Reading a nanobody interface on a P-II family nitrogen regulator

The surface covered by this nanobody spans two helical stretches, a strand and several loops of its target, a P-II family nitrogen regulator from Nitrososphaerota. It mixes charged side chains, many of them acidic, with hydrophobic groups and exposed backbone.

The target sequence: MAGEKMNLPFEVSYSEKPSKQSKGMKRLAVIVKPENLDSMISSLREMGLEATIYDVRGAGKEKQRVASGRGSGTSDLGYTTRKVVATVVKSDDVDQVVEKMKTALAGDKAVVMISQVDDLVMI

The starting nanobody, numbered sequentially along the chain: QLQLVESGGGLVQAGGSLRLSCTASGSSRSMGWFRQGPGKEREFVAYIEVITGKTYYVDSVKGRFTISRDNAKNTLYLQMNSLKSEDTAVYYCAALASNYDEELYWGKGTRVTVSS

Every structure here is computed, and every outcome reflects how a model judges the predicted interface, with nothing measured in the lab. Each mutant makes one substitution in the nanobody and is compared with the best design so far, from which it is built.

What happens with L to R at position 96, where leucine rests against the target's L8? The mutant ranks worse than the start, and the model cannot place it reliably. Trading a hydrophobic contact for a charge may be the cost in this setting.

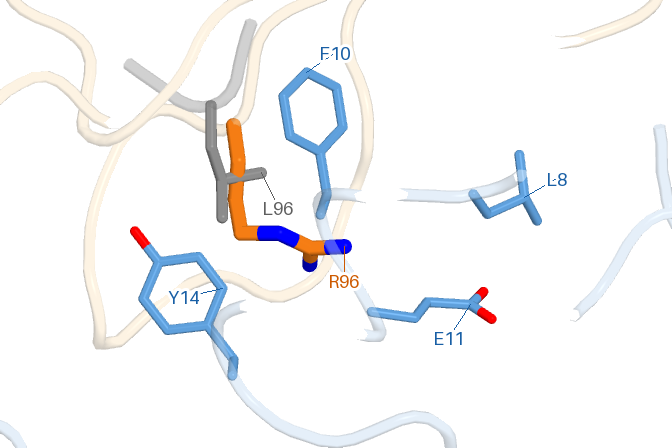
L to R at position 96, with the old side chain in gray, the new one in orange and target residues L8, F10, E11 and Y14 in blue. These views use one predicted model apiece and draw its polar contacts as dashes; the description keeps to bonds found in a majority of the models.

How about Y to T at position 56, whose tyrosine only grazes the target's Y14? It comes out behind in the prediction, with no dependable binding geometry. So faint an original contact does little to explain the loss.

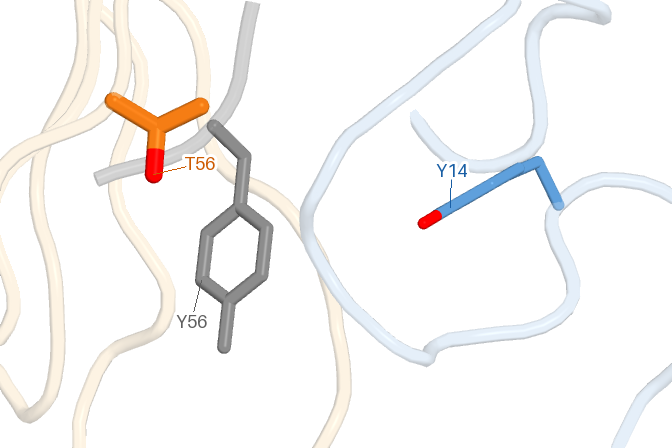
Y to T at position 56, beside target Y14.

The binder's Y47 lies against the target's F10, so what does Y to V at position 47 do? Predicted affinity is lower, and the nanobody's placement is uncertain. Valine is hydrophobic, but probably too short to replace a contact between two aromatic rings.

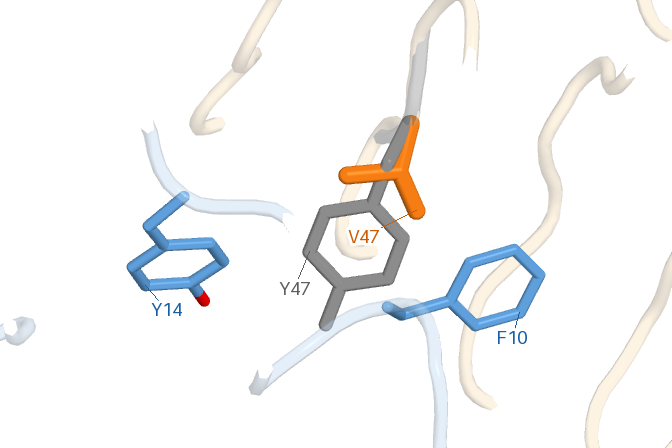
Y to V at position 47, overlaid on the earlier pose near target F10 and Y14.

The binder's Y100 touches the target's E50, V88 and L120 and hydrogen bonds to the V88 backbone. What follows from Y to L at position 100? This mutant ranks lower, and no convincing complex emerges. Leucine has neither the ring nor the hydroxyl, and either loss could matter.

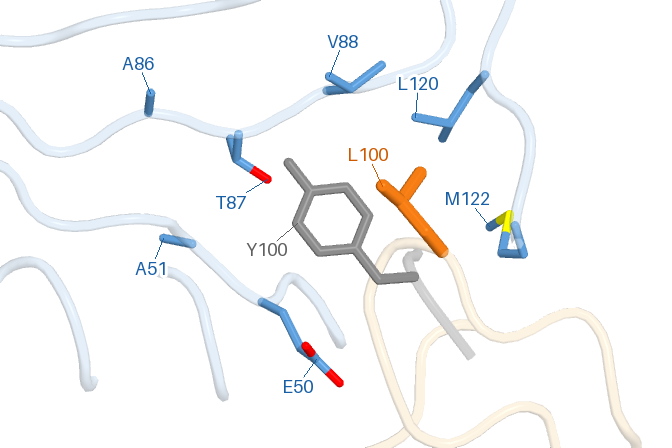
Y to L at position 100, overlaid on the earlier pose near target E50, V88 and L120.

What about S to R at position 28, where serine lightly brushes the target's M47 and G48? The result ranks worse, and its position on the target is unresolved. Arginine may be too bulky here, though the contacts cannot establish that.

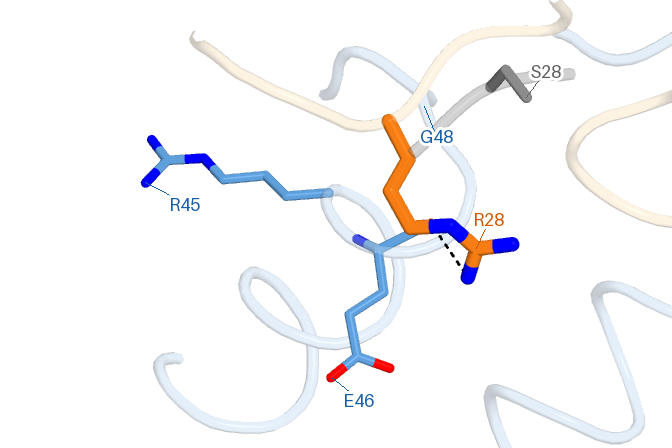
S to R at position 28, with target R45, E46 and G48.

The binder's S98 sits against the target's E50 and hydrogen bonds to it. How does S to H at position 98 fare? It falls behind in the prediction and has no trustworthy pose. A small hydroxyl plausibly reaches the carboxylate where a ring fits poorly.

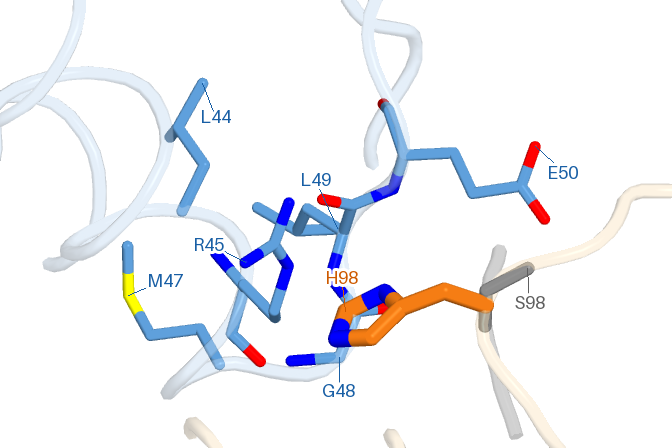
S to H at position 98, overlaid on the earlier pose near target G48, L49 and E50.

What comes of T to R at position 52, where threonine scarcely reaches the target's D92, D93 and Q96? The mutant ranks far better and becomes the best design so far. Arginine lies against both aspartates, and its reach and positive charge likely suit this acidic helix, although no salt bridge to them is modelled. Elsewhere, the binder's R29 gains a hydrogen bond to the target's V12 backbone, while its F34 and N99 meet the target's L8 and Y14, respectively.

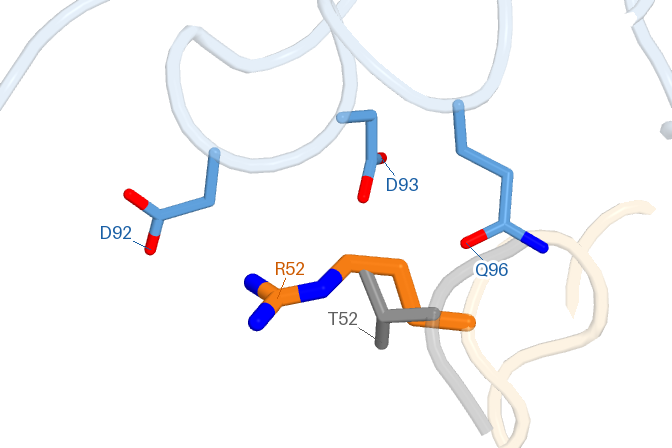
T to R at position 52, with target D92, D93 and Q96.

With R52 carried forward, the binder's Y100 still contacts the target's E50, V88 and L120 and bonds to the V88 backbone. What does Y to F at position 100 do? Predicted affinity is far lower, and the model finds no reliable arrangement. Only the hydroxyl has gone, which points to its hydrogen bond as something both phenylalanine and leucine fail to supply.

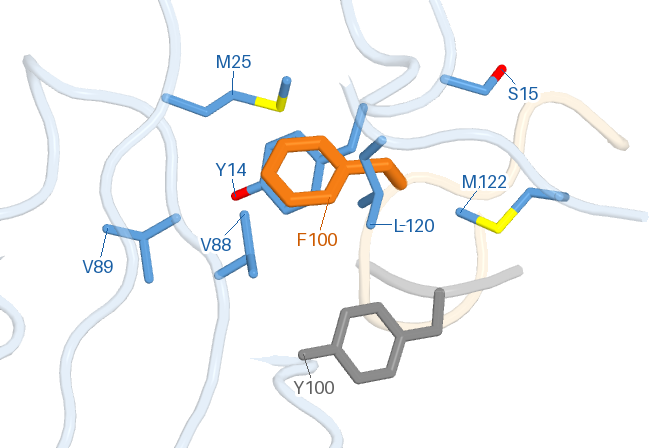
Y to F at position 100, overlaid on the earlier pose near target V88, L120 and M122.

The binder's R29 bonds to the target's V12 backbone, touches Y14 and G48, and sits near the positive K90. What about R to Y at position 29? It ranks better and is kept. Tyrosine settles against the target's G48 and L49, and the binder's Y100 picks up the target's M122. Packing on this loop without repelling K90 may outweigh the lost hydrogen bond.

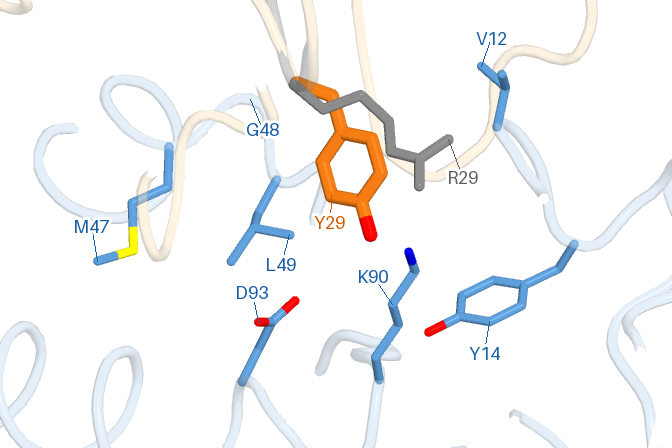
R to Y at position 29, with target V12, Y14, G48, L49 and K90.

What happens with I to T at position 51, where isoleucine nestles among the target's M47, L49, D93, Q96 and V97? The mutant ranks far lower. Of those partners, threonine retains only M47. It is probably too small and polar for this partly hydrophobic patch, even with a new salt bridge from the binder's R52 to the target's D92.

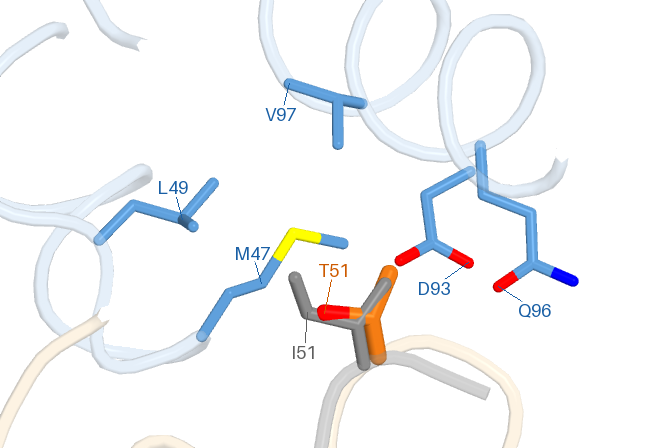
I to T at position 51, with target M47, L49, D93, Q96 and V97.

How does Y to F at position 100 fare now that the binder carries Y29? Here Y100 contacts the target's E50, V88, L120 and M122, with its bond to the V88 backbone intact. The mutant comes out behind in the prediction. Phenylalanine keeps the other partners but loses both the packing and the bond at V88, again suggesting that the hydroxyl matters.

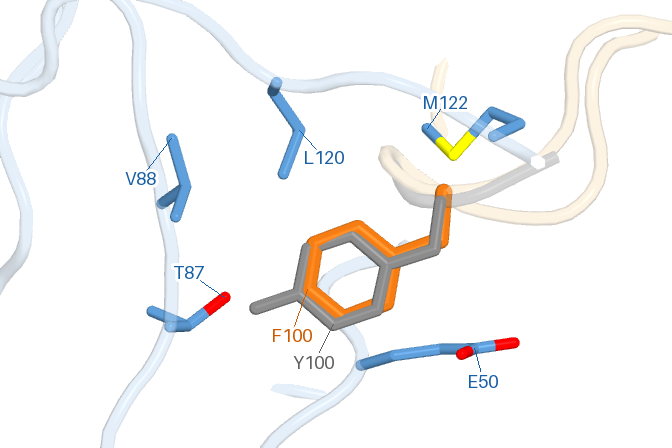
Y to F at position 100, with target E50, V88, L120 and M122.

What of I to V at position 51, shortening the side chain that meets the target's M47, L49, D93, Q96 and V97? It ranks about the same, and isoleucine stays. Valine loses L49 and V97, while the binder's V50 reaches the target's M47 and its R52 forms salt bridges with the target's D92 and D93. Since valine and threonine are similar in size, polarity looks like threonine's main problem.

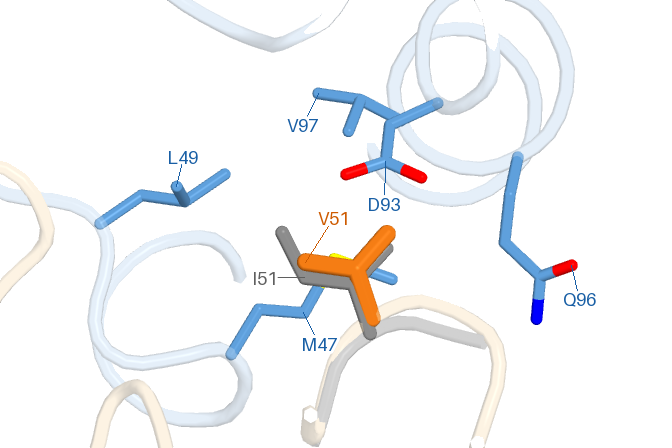
I to V at position 51, with target M47, L49, D93, Q96 and V97.

The binder's S27 hydrogen bonds to the backbone of the target's R45 and touches E46. What does S to E at position 27 bring? Predicted affinity is much lower. Glutamate contacts both residues, but the hydrogen bond disappears. Losing a donor and placing a negative charge beside E46 are the likely costs.

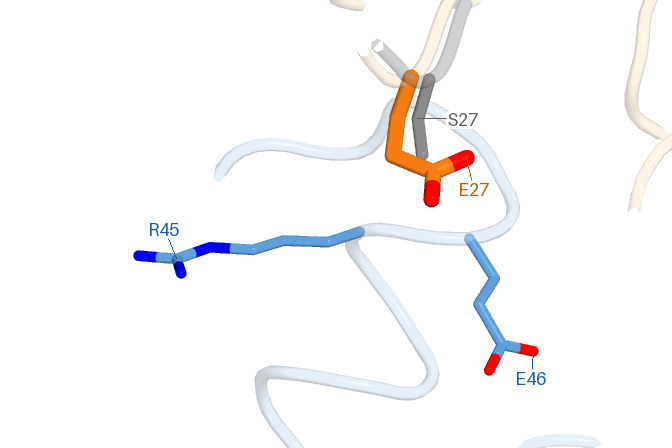
S to E at position 27, with target R45 and E46.

And E to Y at position 103, where glutamate rests on G3 and K5 near the target's N terminus? This mutant ranks far worse. Tyrosine keeps those contacts and adds the target's E4, and the nanobody shifts. The added bulk or the loss of a negative charge near K5 could be responsible, but the contacts leave this open.

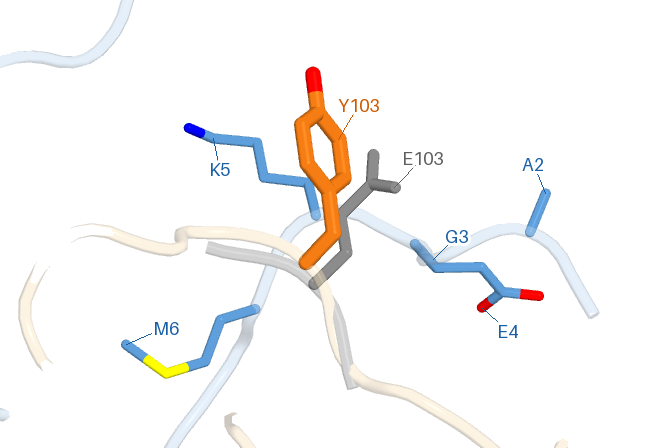
E to Y at position 103, with target G3, E4 and K5.

How does I to R at position 51 play out in isoleucine's niche among the target's M47, L49, D93, Q96 and V97? It comes out far behind in the prediction, without a credible placement. Despite the nearby aspartate, the site appears to favor a compact nonpolar group, consistent with the threonine and valine results.

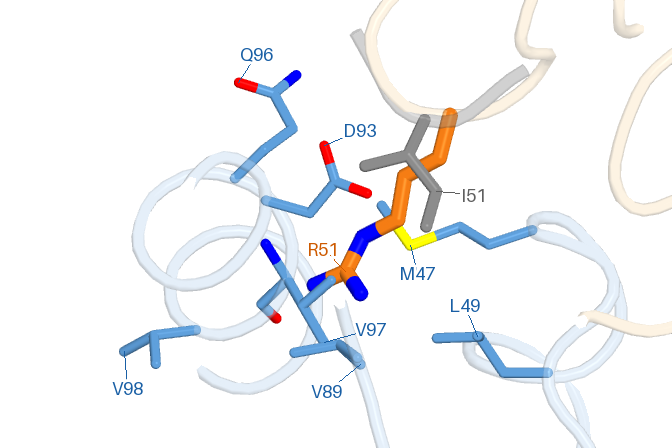
I to R at position 51, overlaid on the earlier pose near target M47, L49, D93 and V97.

The binder's E102 forms a salt bridge with the target's K5 and leans on M122. What about E to Y at position 102? The ranking is essentially unchanged, so glutamate remains. Tyrosine gives up the salt bridge, keeps M122 and adds the target's Y14, perhaps an even trade of charge pairing for packing.

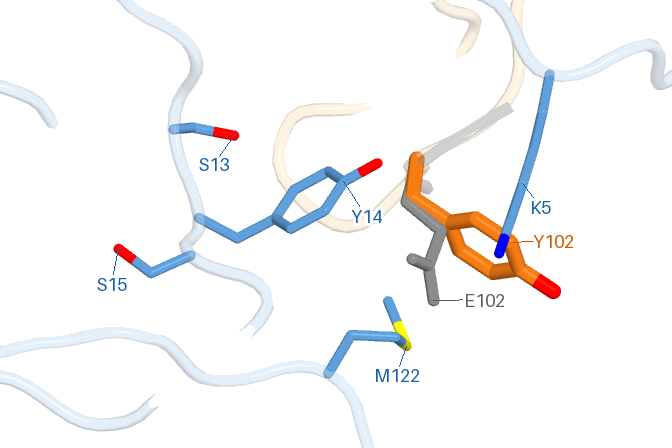
E to Y at position 102, with target K5, Y14 and M122.

What does L to R at position 96 do in a binder carrying R52 and Y29, where leucine now just skims the target's S13? The mutant ranks higher and becomes the best design so far. The pose shifts, and arginine only brushes the target's M122, too little to explain the gain. The binder's D101 is no longer close to the target's E50, so reduced repulsion may contribute. The same substitution ranks worse in the starting design, showing how much its effect depends on the other residues.

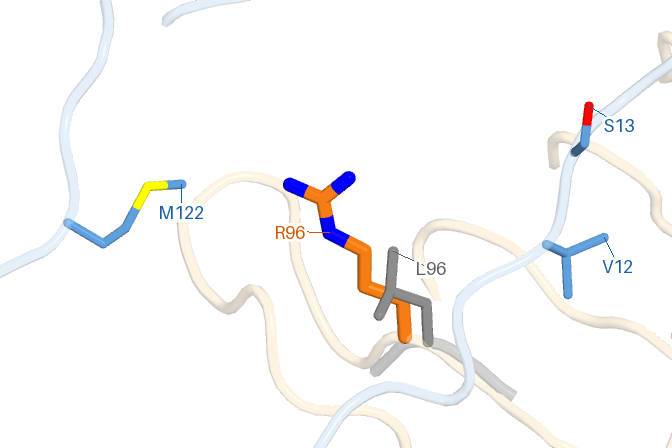
L to R at position 96, with target V12, S13 and M122.

With R96 in the binder, what about Y to R at position 29, replacing the ring that lies against the target's G48 and L49? Predicted affinity is far lower, and the model cannot settle on a complex. This agrees with the earlier comparison here: tyrosine probably fits the loop better and avoids a positive charge near the target's K90.

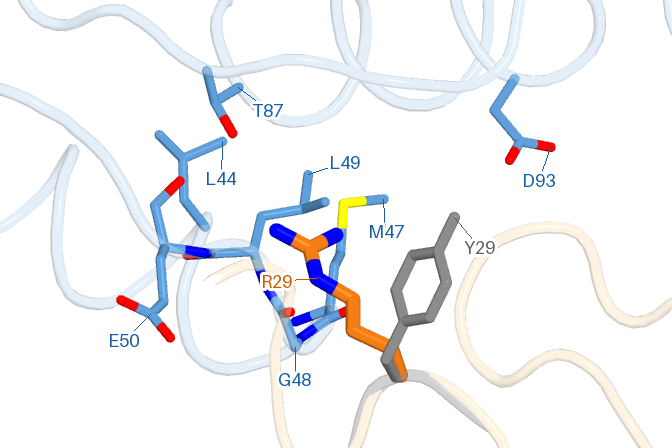
Y to R at position 29, overlaid on the earlier pose near target M47, G48 and L49.

The best design overall carries T to R at position 52, R to Y at position 29 and L to R at position 96. It ranks far better than the start, although confidence in its predicted interface is moderate.

Its sequence: QLQLVESGGGLVQAGGSLRLSCTASGSSYSMGWFRQGPGKEREFVAYIEVIRGKTYYVDSVKGRFTISRDNAKNTLYLQMNSLKSEDTAVYYCAARASNYDEELYWGKGTRVTVSS

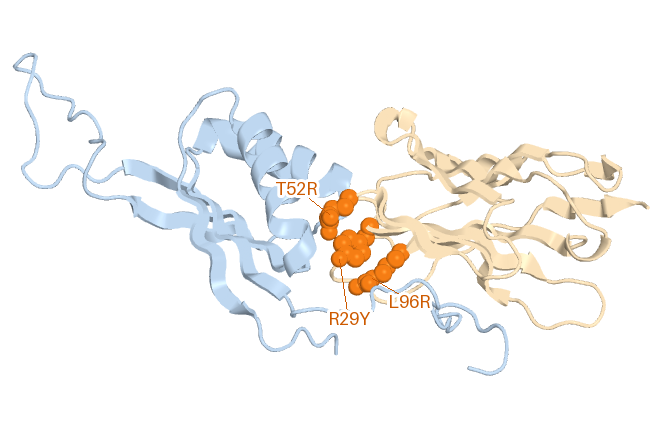
The final complex, with the target in pale blue, the binder in pale orange and side chains that differ from the start as orange spheres.

Against this target, the predictions favor well-placed hydroxyl groups: serine at binder position 27 for the target's R45 backbone, serine at 98 for its E50, and tyrosine at 100 for its V88 backbone. The binder's N99 also hydrogen bonds to the target's G48, E50, T87 and V88, though no mutant tests it. For packing, they favor isoleucine or valine at 51 beside the target's M47, and tyrosine at 29 against its G48 and L49. Arginine suits position 52, facing the acidic helix, while at 96 it is favored only in the design that already has R52 and Y29.

Position 102 accepts either glutamate or tyrosine. The predictions argue against polar or charged residues at 51, arginine at 29, glutamate at 27, tyrosine at 103 and removing the hydroxyl at 100. Judging from the starting design, they also disfavor bulky residues at 28 and 98 and smaller replacements for the tyrosines at 47 and 56.